# Side-chain changes in a minibinder against a nucleoside-diphosphate kinase

The starting design is an 84-residue minibinder that lays its first strand along a strand of the target, nucleoside-diphosphate kinase from Tetrasphera sp. F2B08. All structures and outcomes here come from prediction, not measurement.

Target: MRELCQALGGTEPHVEDTLVVLKPDALSRGLVGRILQRFEDADLALIQAETRSLDPGFVRQHYHDLEERRGRLAMELTERYMISGPVMACRLRGAEAVRNCRRLIGPTMPIEAPPGTIRGDFGHVSEEASMTAGVAVMNLVHASGSPNEARYELSLWFPTHIDRSPRD

Starting binder: DDDDDDDRRRVVLRIEREESPDGRGPKYTAELYVTDDDDDDDDDDDDRRRTLVARAVVPASHDRLGVIRLMDVFDKLQSRALRR

Co-folded model of the target and the binder:
């Protein structure tokens, strides 16, 4: 194994976990299975998943810096989007999972996402159309943006004290 | 409970991948629950919050198509519940 890693540039595979959240439009359009298949086909193991109905406070915890970065309107529209129906939170595991999940989902704006990505194949909205309609850009899926974000987000969505065995 | 709160019920899907202690390889356990909307107070020991309505256990190493098929079925059930 070390010799193969040296031949491939001297780095060992870095297995890590990341968070993916299938957003309300992914669920209401019946895309859950198709989206999860994209990750499975890329050798990203689904470790755990749970559907949830969110409240605005939890959405603000997840997007904890969004209002500062993008303003109050963006935060309010994002809250409205994320509470509009159930979501599915997923822990995925694989080599470079944070980077690979980001690559597989495509750019934030679905109209700019290339064919072959989740957003490019299943999404179609633009920022202009969303602004005209007064809604968030509905882009199907969230993936953690960095390993630091993944640690925060996984601890938020899958804390160790929420063990389903004793309560469920 | 079976009453007039149908529009407020939630469908919850839980999926976990587990290594088998028997050495049979990893498996997925998928469970579908129906719940009532609860306000706060998550510490209650009320078993009536979630009712298990379906369970599937499949080998992860042999059932790539099986996991996708199970998810597709649950996704369709979830989408129908949302359209109410």
């Amino acid at each position: 194994m070390r010799e193969l890693c040296q031949a491939l540039g001297g780095t060992e595979p870095h297995v890590e976990d990341t968070l993916v959240v299938l957003k309300p439009d992914a669920l209401s359009r019946g895309l859950v299975g198709r989206i999860l298949q994209r990750f499975e086909d890329a050798d990203l193991a689904l470790i755990q998943a749970e559907t949830r109905s969110l409240d605005p406070g939890f959405v603000r915890q997840h997007y904890h810096d969004l209002e500062e970065r993008r303003g109050r309107l963006a935060m309010e529209l994002t809250e409205r989007y994320m509470i509009s129906g159930p979501v599915m939170a997923c822990r995925l595991r694989g080599a470079e999972a944070v980077r690979n999940c980001r690559r597989l989902i495509g750019p934030t704006m679905p109209i700019e996402a290339p064919p072959g990505t989740i957003r490019g194949d299943f999404g179609h909205v633009s920022e202009e159309a969303s602004m005209t309609a007064g809604v968030a850009v509905m882009n199907l899926v969230h993936a953690s943006g960095s390993p630091n974000e993944a640690r925060y987000e996984l601890s938020l969505w899958f804390p160790t004290h929420i063990d389903r065995s004793p309560r469920d | 409970d079976d009453d007039d709160d149908d529009d407020r019920r939630r469908v919850v899907l839980r999926i976990e991948r587990e290594e088998s202690p028997d050495g049979r390889g990893p498996k997925y356990t998928a469970e579908l629950y129906v719940t009532d909307d609860d306000d706060d107070d998550d510490d209650d020991d009320d078993d009536r919050r979630r009712t298990l309505v379906a369970r599937a256990v499949v080998p992860a190493s042999h059932d790539r198509l099986g996991v996708i098929r199970l998810m597709d079925v649950f996704d369709k059930l979830q989408s129908r519940a949302l359209r109410r």

Binder Leu13, Ile15 and Arg17 form backbone hydrogen bonds with target Thr51, Ala49 and Ile47, respectively. Nearby, binder Tyr28 rests on target Leu46, binder Arg50 pairs with target Glu50, and the binder helix brings Met71 against target Gly33. Each mutant is compared with the parent, meaning the best design so far.

## Mutant 1: R14Y, Y28W

Binder Arg14 grazes target Ala49 and Glu50, while Tyr28 both packs against target Leu46 and hydrogen-bonds to its backbone. Predicted binding is weaker, so the parent stays.

Tyr14 lies against target Glu50, and Trp28 keeps the hydrogen bond but loses the packing. The pose shifts, bringing binder Phe74 onto target Thr51 and breaking binder Arg50's salt bridge. Poorer coverage of Leu46 may contribute.

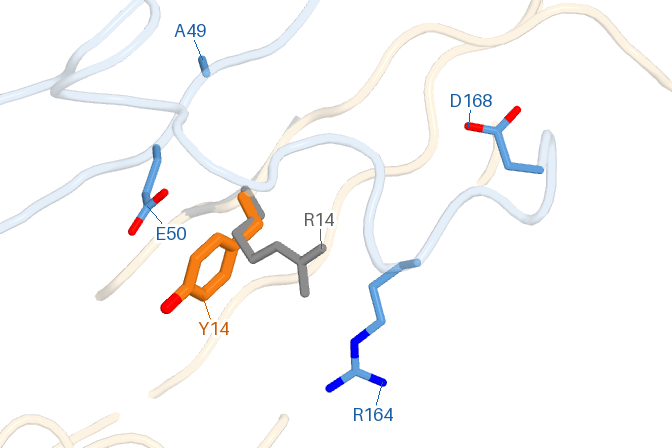
R14Y near target Ala49, Glu50 and Arg164, with the old side chain gray, the new one orange and target residues blue. Here and below, any dashes link polar atoms that lie close in one sampled model; some don't hold up in repeat predictions, and the text doesn't count them.

## Mutant 2: R10Y, R64G

Binder Arg10 and Arg64 only brush target Ser53 and Glu40, respectively. Predicted affinity is essentially unchanged, and neither change is kept. The replacements also make only glancing contact, suggesting peripheral positions.

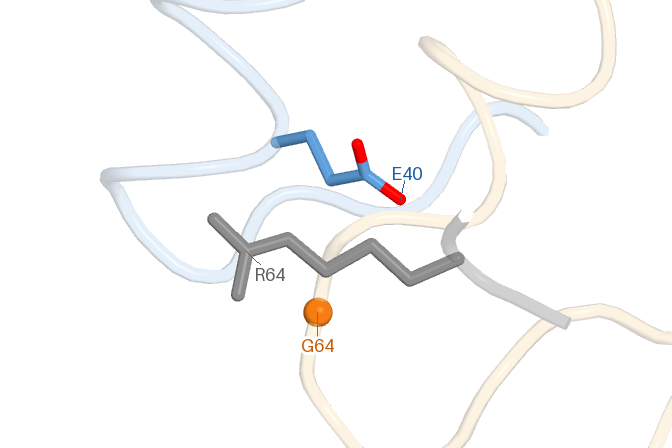
R64G near target Glu40, with the old binder laid onto the new pose.

## Mutant 3: R49T, L65G, L77F

Binder Arg49 and Leu65 sit in loops and Leu77 in the helix, none in steady contact with the target. The combination is computed to be favorable and becomes the parent.

The new residues make no steady contact either, but the pose shifts and binder Val67 gains packing and a backbone hydrogen bond with target Glu40. The benefit is probably indirect, perhaps through how the helix settles.

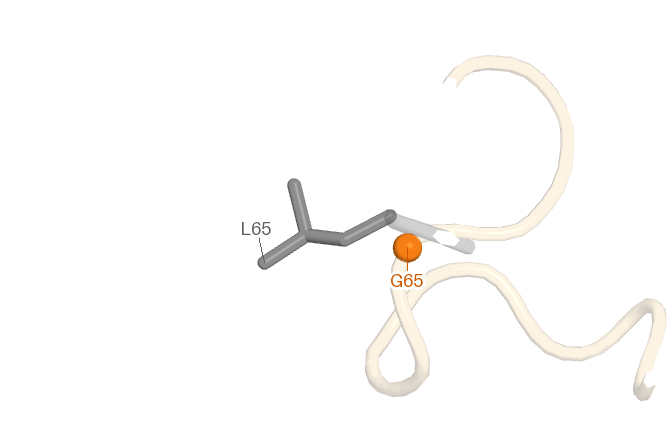
L65G, with no target residue close enough to draw.

## Mutant 4: Y28F, A60T

In this parent, binder Tyr28 only packs against target Leu46, and Ala60, in a loop, skims target Glu40. Predicted affinity decreases sharply, and the pair is dropped. No reliable pose emerges, so contacts cannot explain the loss.

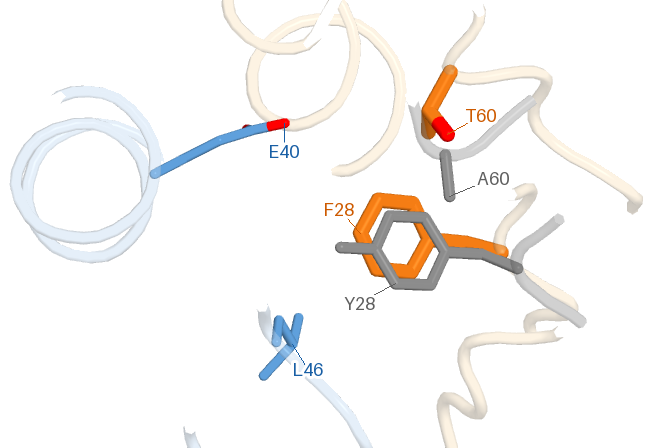
Y28F and A60T with target Glu40 and Leu46.

## Mutant 5: Y28F, H62R, F74Y

Binder Tyr28 rests on target Leu46, and Phe74, in the helix, has no steady partner. Loop residue His62 touches target Glu40 and Asp41, hydrogen-bonding to the latter. This set is predicted to strengthen binding and is carried forward.

Phe28 keeps the Leu46 contact, Arg62 lies on Glu40 and forms a salt bridge with Asp41, and Tyr74 reaches target Met88. A positive charge suits that acidic patch, though the added packing could matter too. Since Y28F is tolerated here, suspicion for the previous loss falls on A60T.

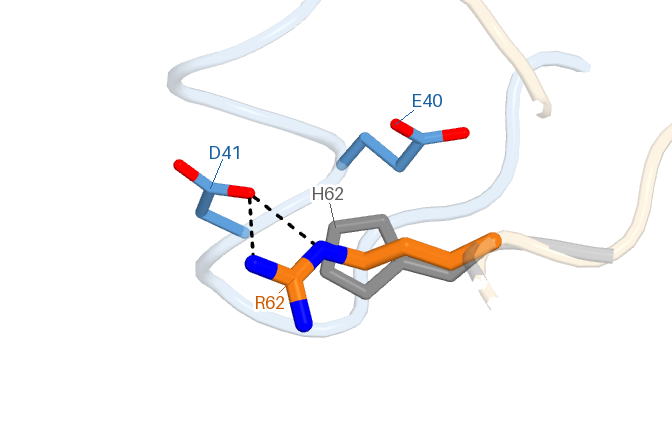
H62R beside target Glu40 and Asp41.

## Mutant 6: R9E, I15L, F28Y

Binder Arg9 grazes target Ser53, Ile15 packs and pairs backbones with target Ala49, and Phe28 covers target Leu46. The mutant is far inferior by the score and is discarded.

Glu9 has no steady contact, Leu15 keeps only its backbone bond, and Tyr28 adds a hydrogen bond to Leu46. In the shifted pose, binder Tyr74 meets target Thr51, but Val67 loses its hydrogen bond to target Glu40. Beta-branched isoleucine may fit this strand better than leucine, although that change is not isolated.

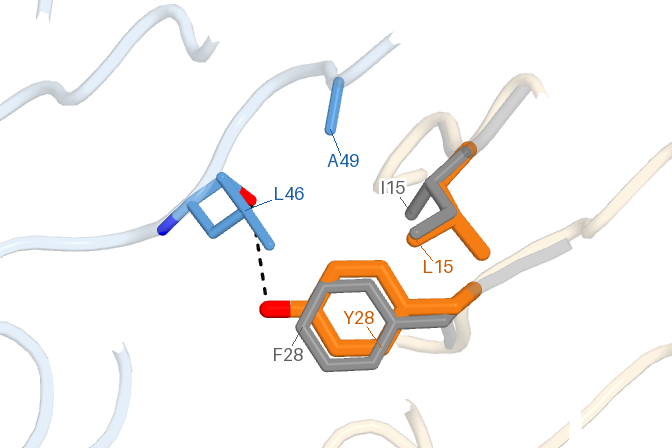
I15L and F28Y with target Leu46 and Ala49.

## Mutant 7: V12A, L13Y, V67H

Binder Val12 contacts target Glu50, Leu13 hydrogen-bonds to target Thr51, and Val67 nestles against target Leu36, Gln37 and Glu40. Predicted binding is much weaker, leaving the parent in place.

The binder cannot be placed with confidence. A larger, polar histidine may fit poorly against the target helix, but either strand change could also be responsible.

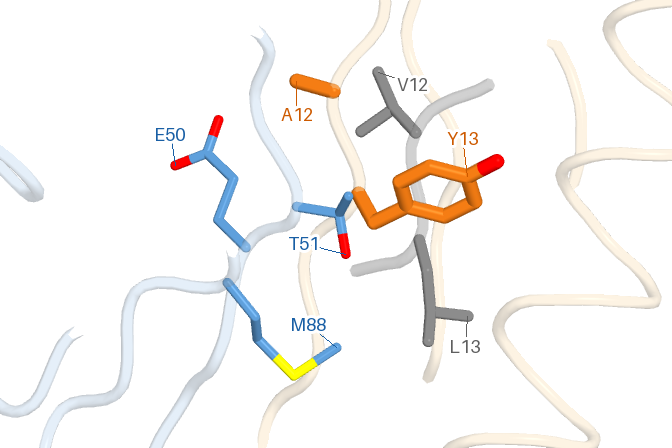
L13Y and V12A with target Glu50, Thr51 and Met88.

## Mutant 8: L13I, F28Y, R62N

Binder Leu13 pairs with target Thr51, Phe28 touches target Leu46, and Arg62 engages target Glu40 and Asp41. Predicted affinity holds about level, so the parent is retained.

Ile13 and Tyr28 preserve the old contacts, while Asn62 loses them. Either the salt bridge is dispensable or another change offsets its loss. F28Y now looks less likely to explain mutant 6.

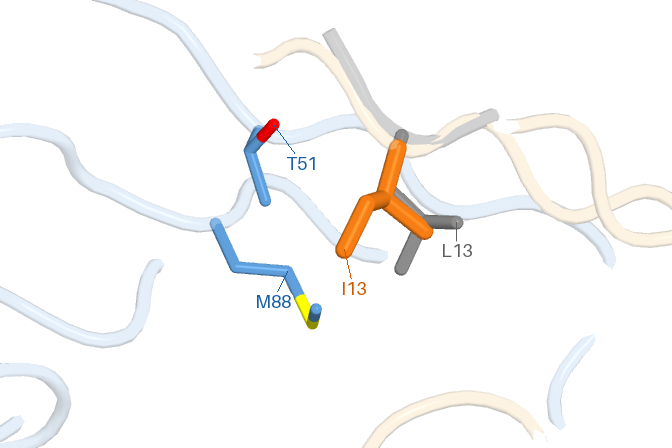
L13I near target Thr51 and Met88.

## Mutant 9: R9S, R17V

Binder Arg9 brushes target Ser53, whereas Arg17 stretches across target Ala45, Leu46 and Ile47. These changes are predicted to weaken binding greatly and are not kept.

Ser9 still brushes Ser53. Val17 retains the backbone bond but packs only against Ile47. Arginine's long side chain offers packing surface as well as charge, and valine probably lacks the reach.

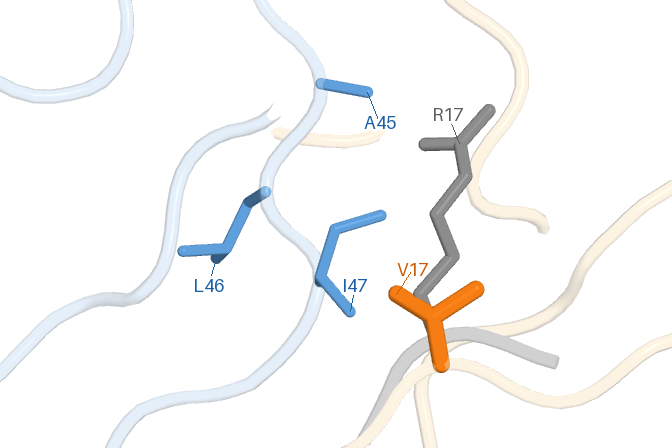
R17V beside target Ala45, Leu46 and Ile47.

## Mutant 10: R9H, V12R, R62Y

Binder Arg9 lies at the fringe by target Ser53, Val12 sits on target Glu50, and Arg62 bridges to target Asp41. The set is computed to be strongly unfavorable, and the parent stands.

There is no trustworthy pose to interpret. Arginine near Glu50 might look attractive, but that possible charge pair evidently does not rescue this combination.

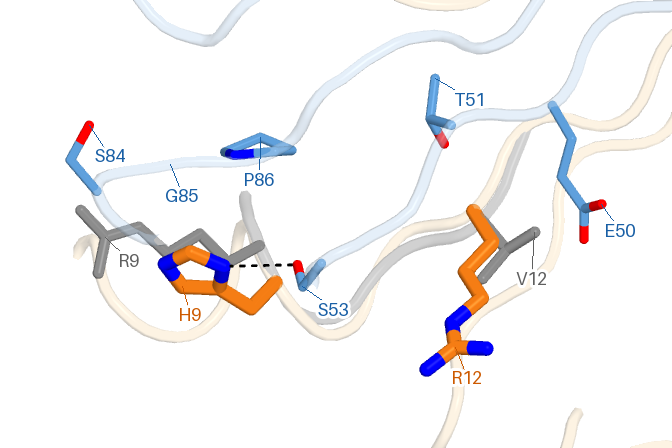
R9H and V12R near target Glu50, Thr51 and Ser53.

## Mutant 11: R9L, L13F, R17Y

Binder Arg9 skims target Ser53, Leu13 bonds to target Thr51, and Arg17 spans target Ala45 through Ile47. Predicted affinity decreases, so the mutant is set aside.

Leu9 has no steady partner. Phe13 adds packing against target Thr51 and Met88, and binder Ile15 gains target Leu46, but Tyr17 contacts only Ile47. As with valine, narrower coverage from position 17 may be the cost, here outweighing the gains.

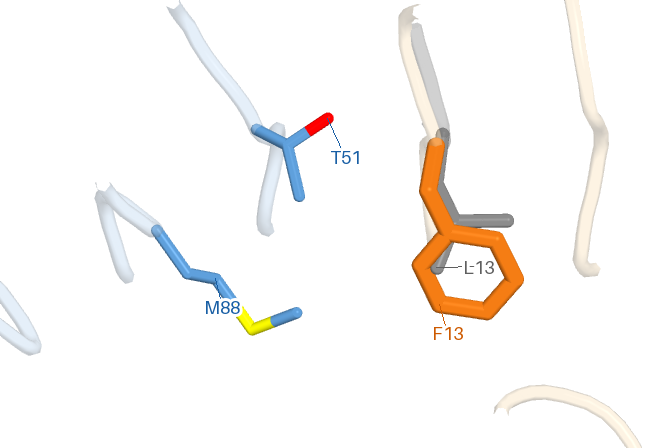
L13F with target Thr51 and Met88.

## Mutant 12: L13I, R50Y

Binder Leu13 hydrogen-bonds through its backbone to target Thr51, and Arg50, on the third strand, forms a salt bridge with target Glu50. Predicted binding is stronger, making this the new parent.

Ile13 keeps the backbone bonds, while Tyr50 trades the salt bridge for packing against target Pro166. Aromatic rings often stack well on proline. That is a plausible explanation, since L13I also appears in a neutral mutant, but neither change is tested alone.

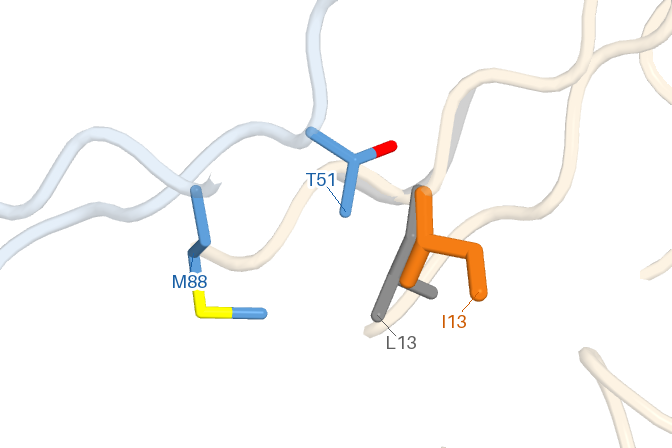
L13I beside target Thr51 and Met88.

## Mutant 13: R14T, V53I, R84Q

Binder Arg14 now forms a salt bridge with target Glu50, while Val53 and Arg84 have no steady target contact. The mutant is comparable by the score and is not adopted. Thr14 packs against Glu50, which may compensate for the lost charge pair.

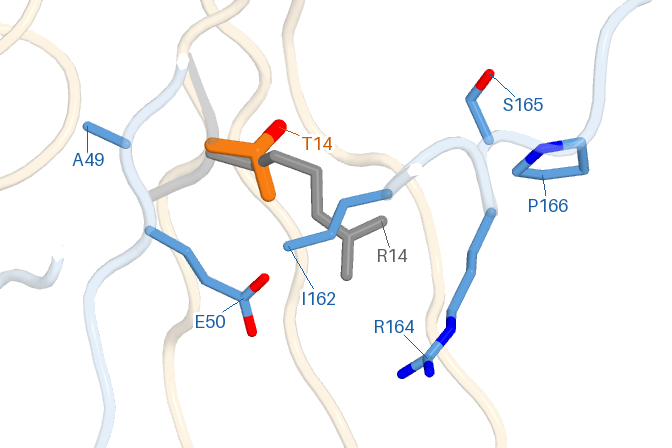
R14T near target Ala49, Glu50, Arg164 and Pro166.

## Mutant 14: D45E, R48K

Binder Asp45 and Arg48 occupy a loop without lasting target contact. Predicted binding hardly moves, and the parent remains. Both replacements preserve charge and stay unengaged, which likely explains the result.

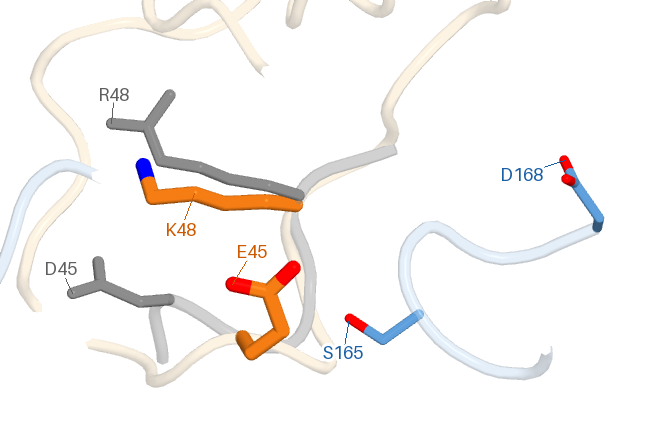
R48K and D45E with target Ser165 and Asp168.

## Mutant 15: R17Q, R62Y

Binder Arg17 lies across target Leu46 and Ile47, and Arg62 contacts target Glu40 and Asp41. Replacing both is predicted to weaken binding severely, so both arginines stay.

The pose is too uncertain to read. Each position features in earlier losses, and their contributions cannot be separated.

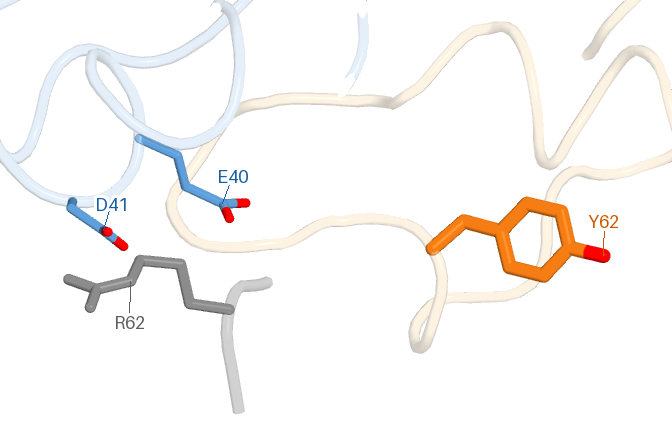
R62Y near target Glu40 and Asp41, with the mutant laid onto the parent's pose.

## Mutant 16: I15A, R17Q, R62M

Binder Ile15 packs against target Ala49, Arg17 against target Leu46 and Ile47, and Arg62 pairs with target Asp41. Predicted affinity decreases steeply, and the changes are rejected.

Again no dependable pose results. Shortening both strand side chains may strip away packing that supports the backbone pairing.

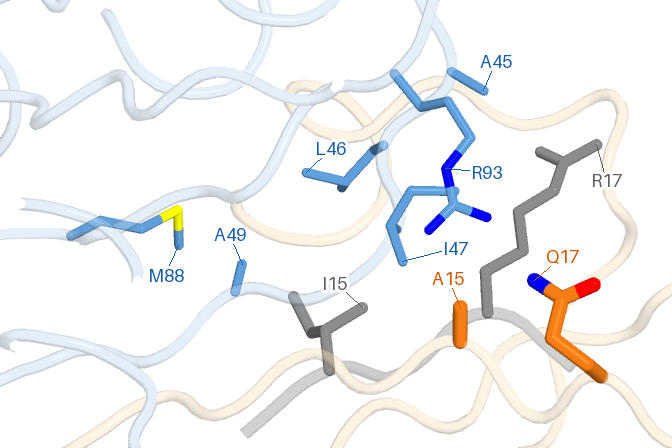
I15A and R17Q near target Leu46, Ile47 and Ala49, with the mutant laid onto the parent's pose.

## The resulting design

Mutant 12 is the best overall, far superior to the start by the score, with a confidently predicted interface. It carries L13I, Y28F, R49T, R50Y, H62R, L65G, F74Y and L77F.

Final binder: DDDDDDDRRRVVIRIEREESPDGRGPKFTAELYVTDDDDDDDDDDDDRTYTLVARAVVPASRDRGGVIRLMDVYDKFQSRALRR

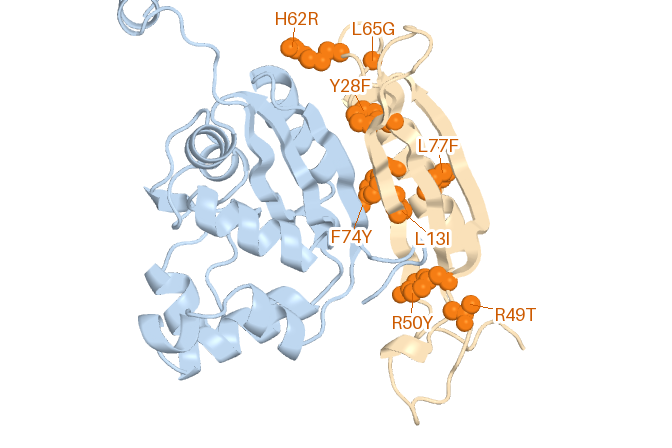
The final complex, with the target pale blue, the binder pale orange and side chains that differ from the start as orange spheres.

## What this target wants

The predictions favor a binder strand paired with target Ile47, Ala49 and Thr51, carrying isoleucine or leucine at 13, isoleucine at 15 and a long arginine at 17. Phenylalanine or tyrosine at binder position 28 covers target Leu46, and binder Tyr33 and Tyr50 supply aromatic surfaces for target Pro166. Binder Val12 and Arg14 meet target Glu50, where a salt bridge appears optional.

Along the target helix, the favored design uses hydrophobic packing from binder Val67, Ile68 and Met71, with Tyr74 touching target Val32 and Met88. Binder Arg62 complements target Glu40 and Asp41, although asparagine is tolerated in one combination.

The predictions argue against replacing binder Ile15 or Arg17, since every such mutant loses ground. They also suggest caution with changes at binder Val12, and with Trp28, Thr60, Tyr62 or His67. Each of these comes bundled with other changes, so the individual warnings remain inferences.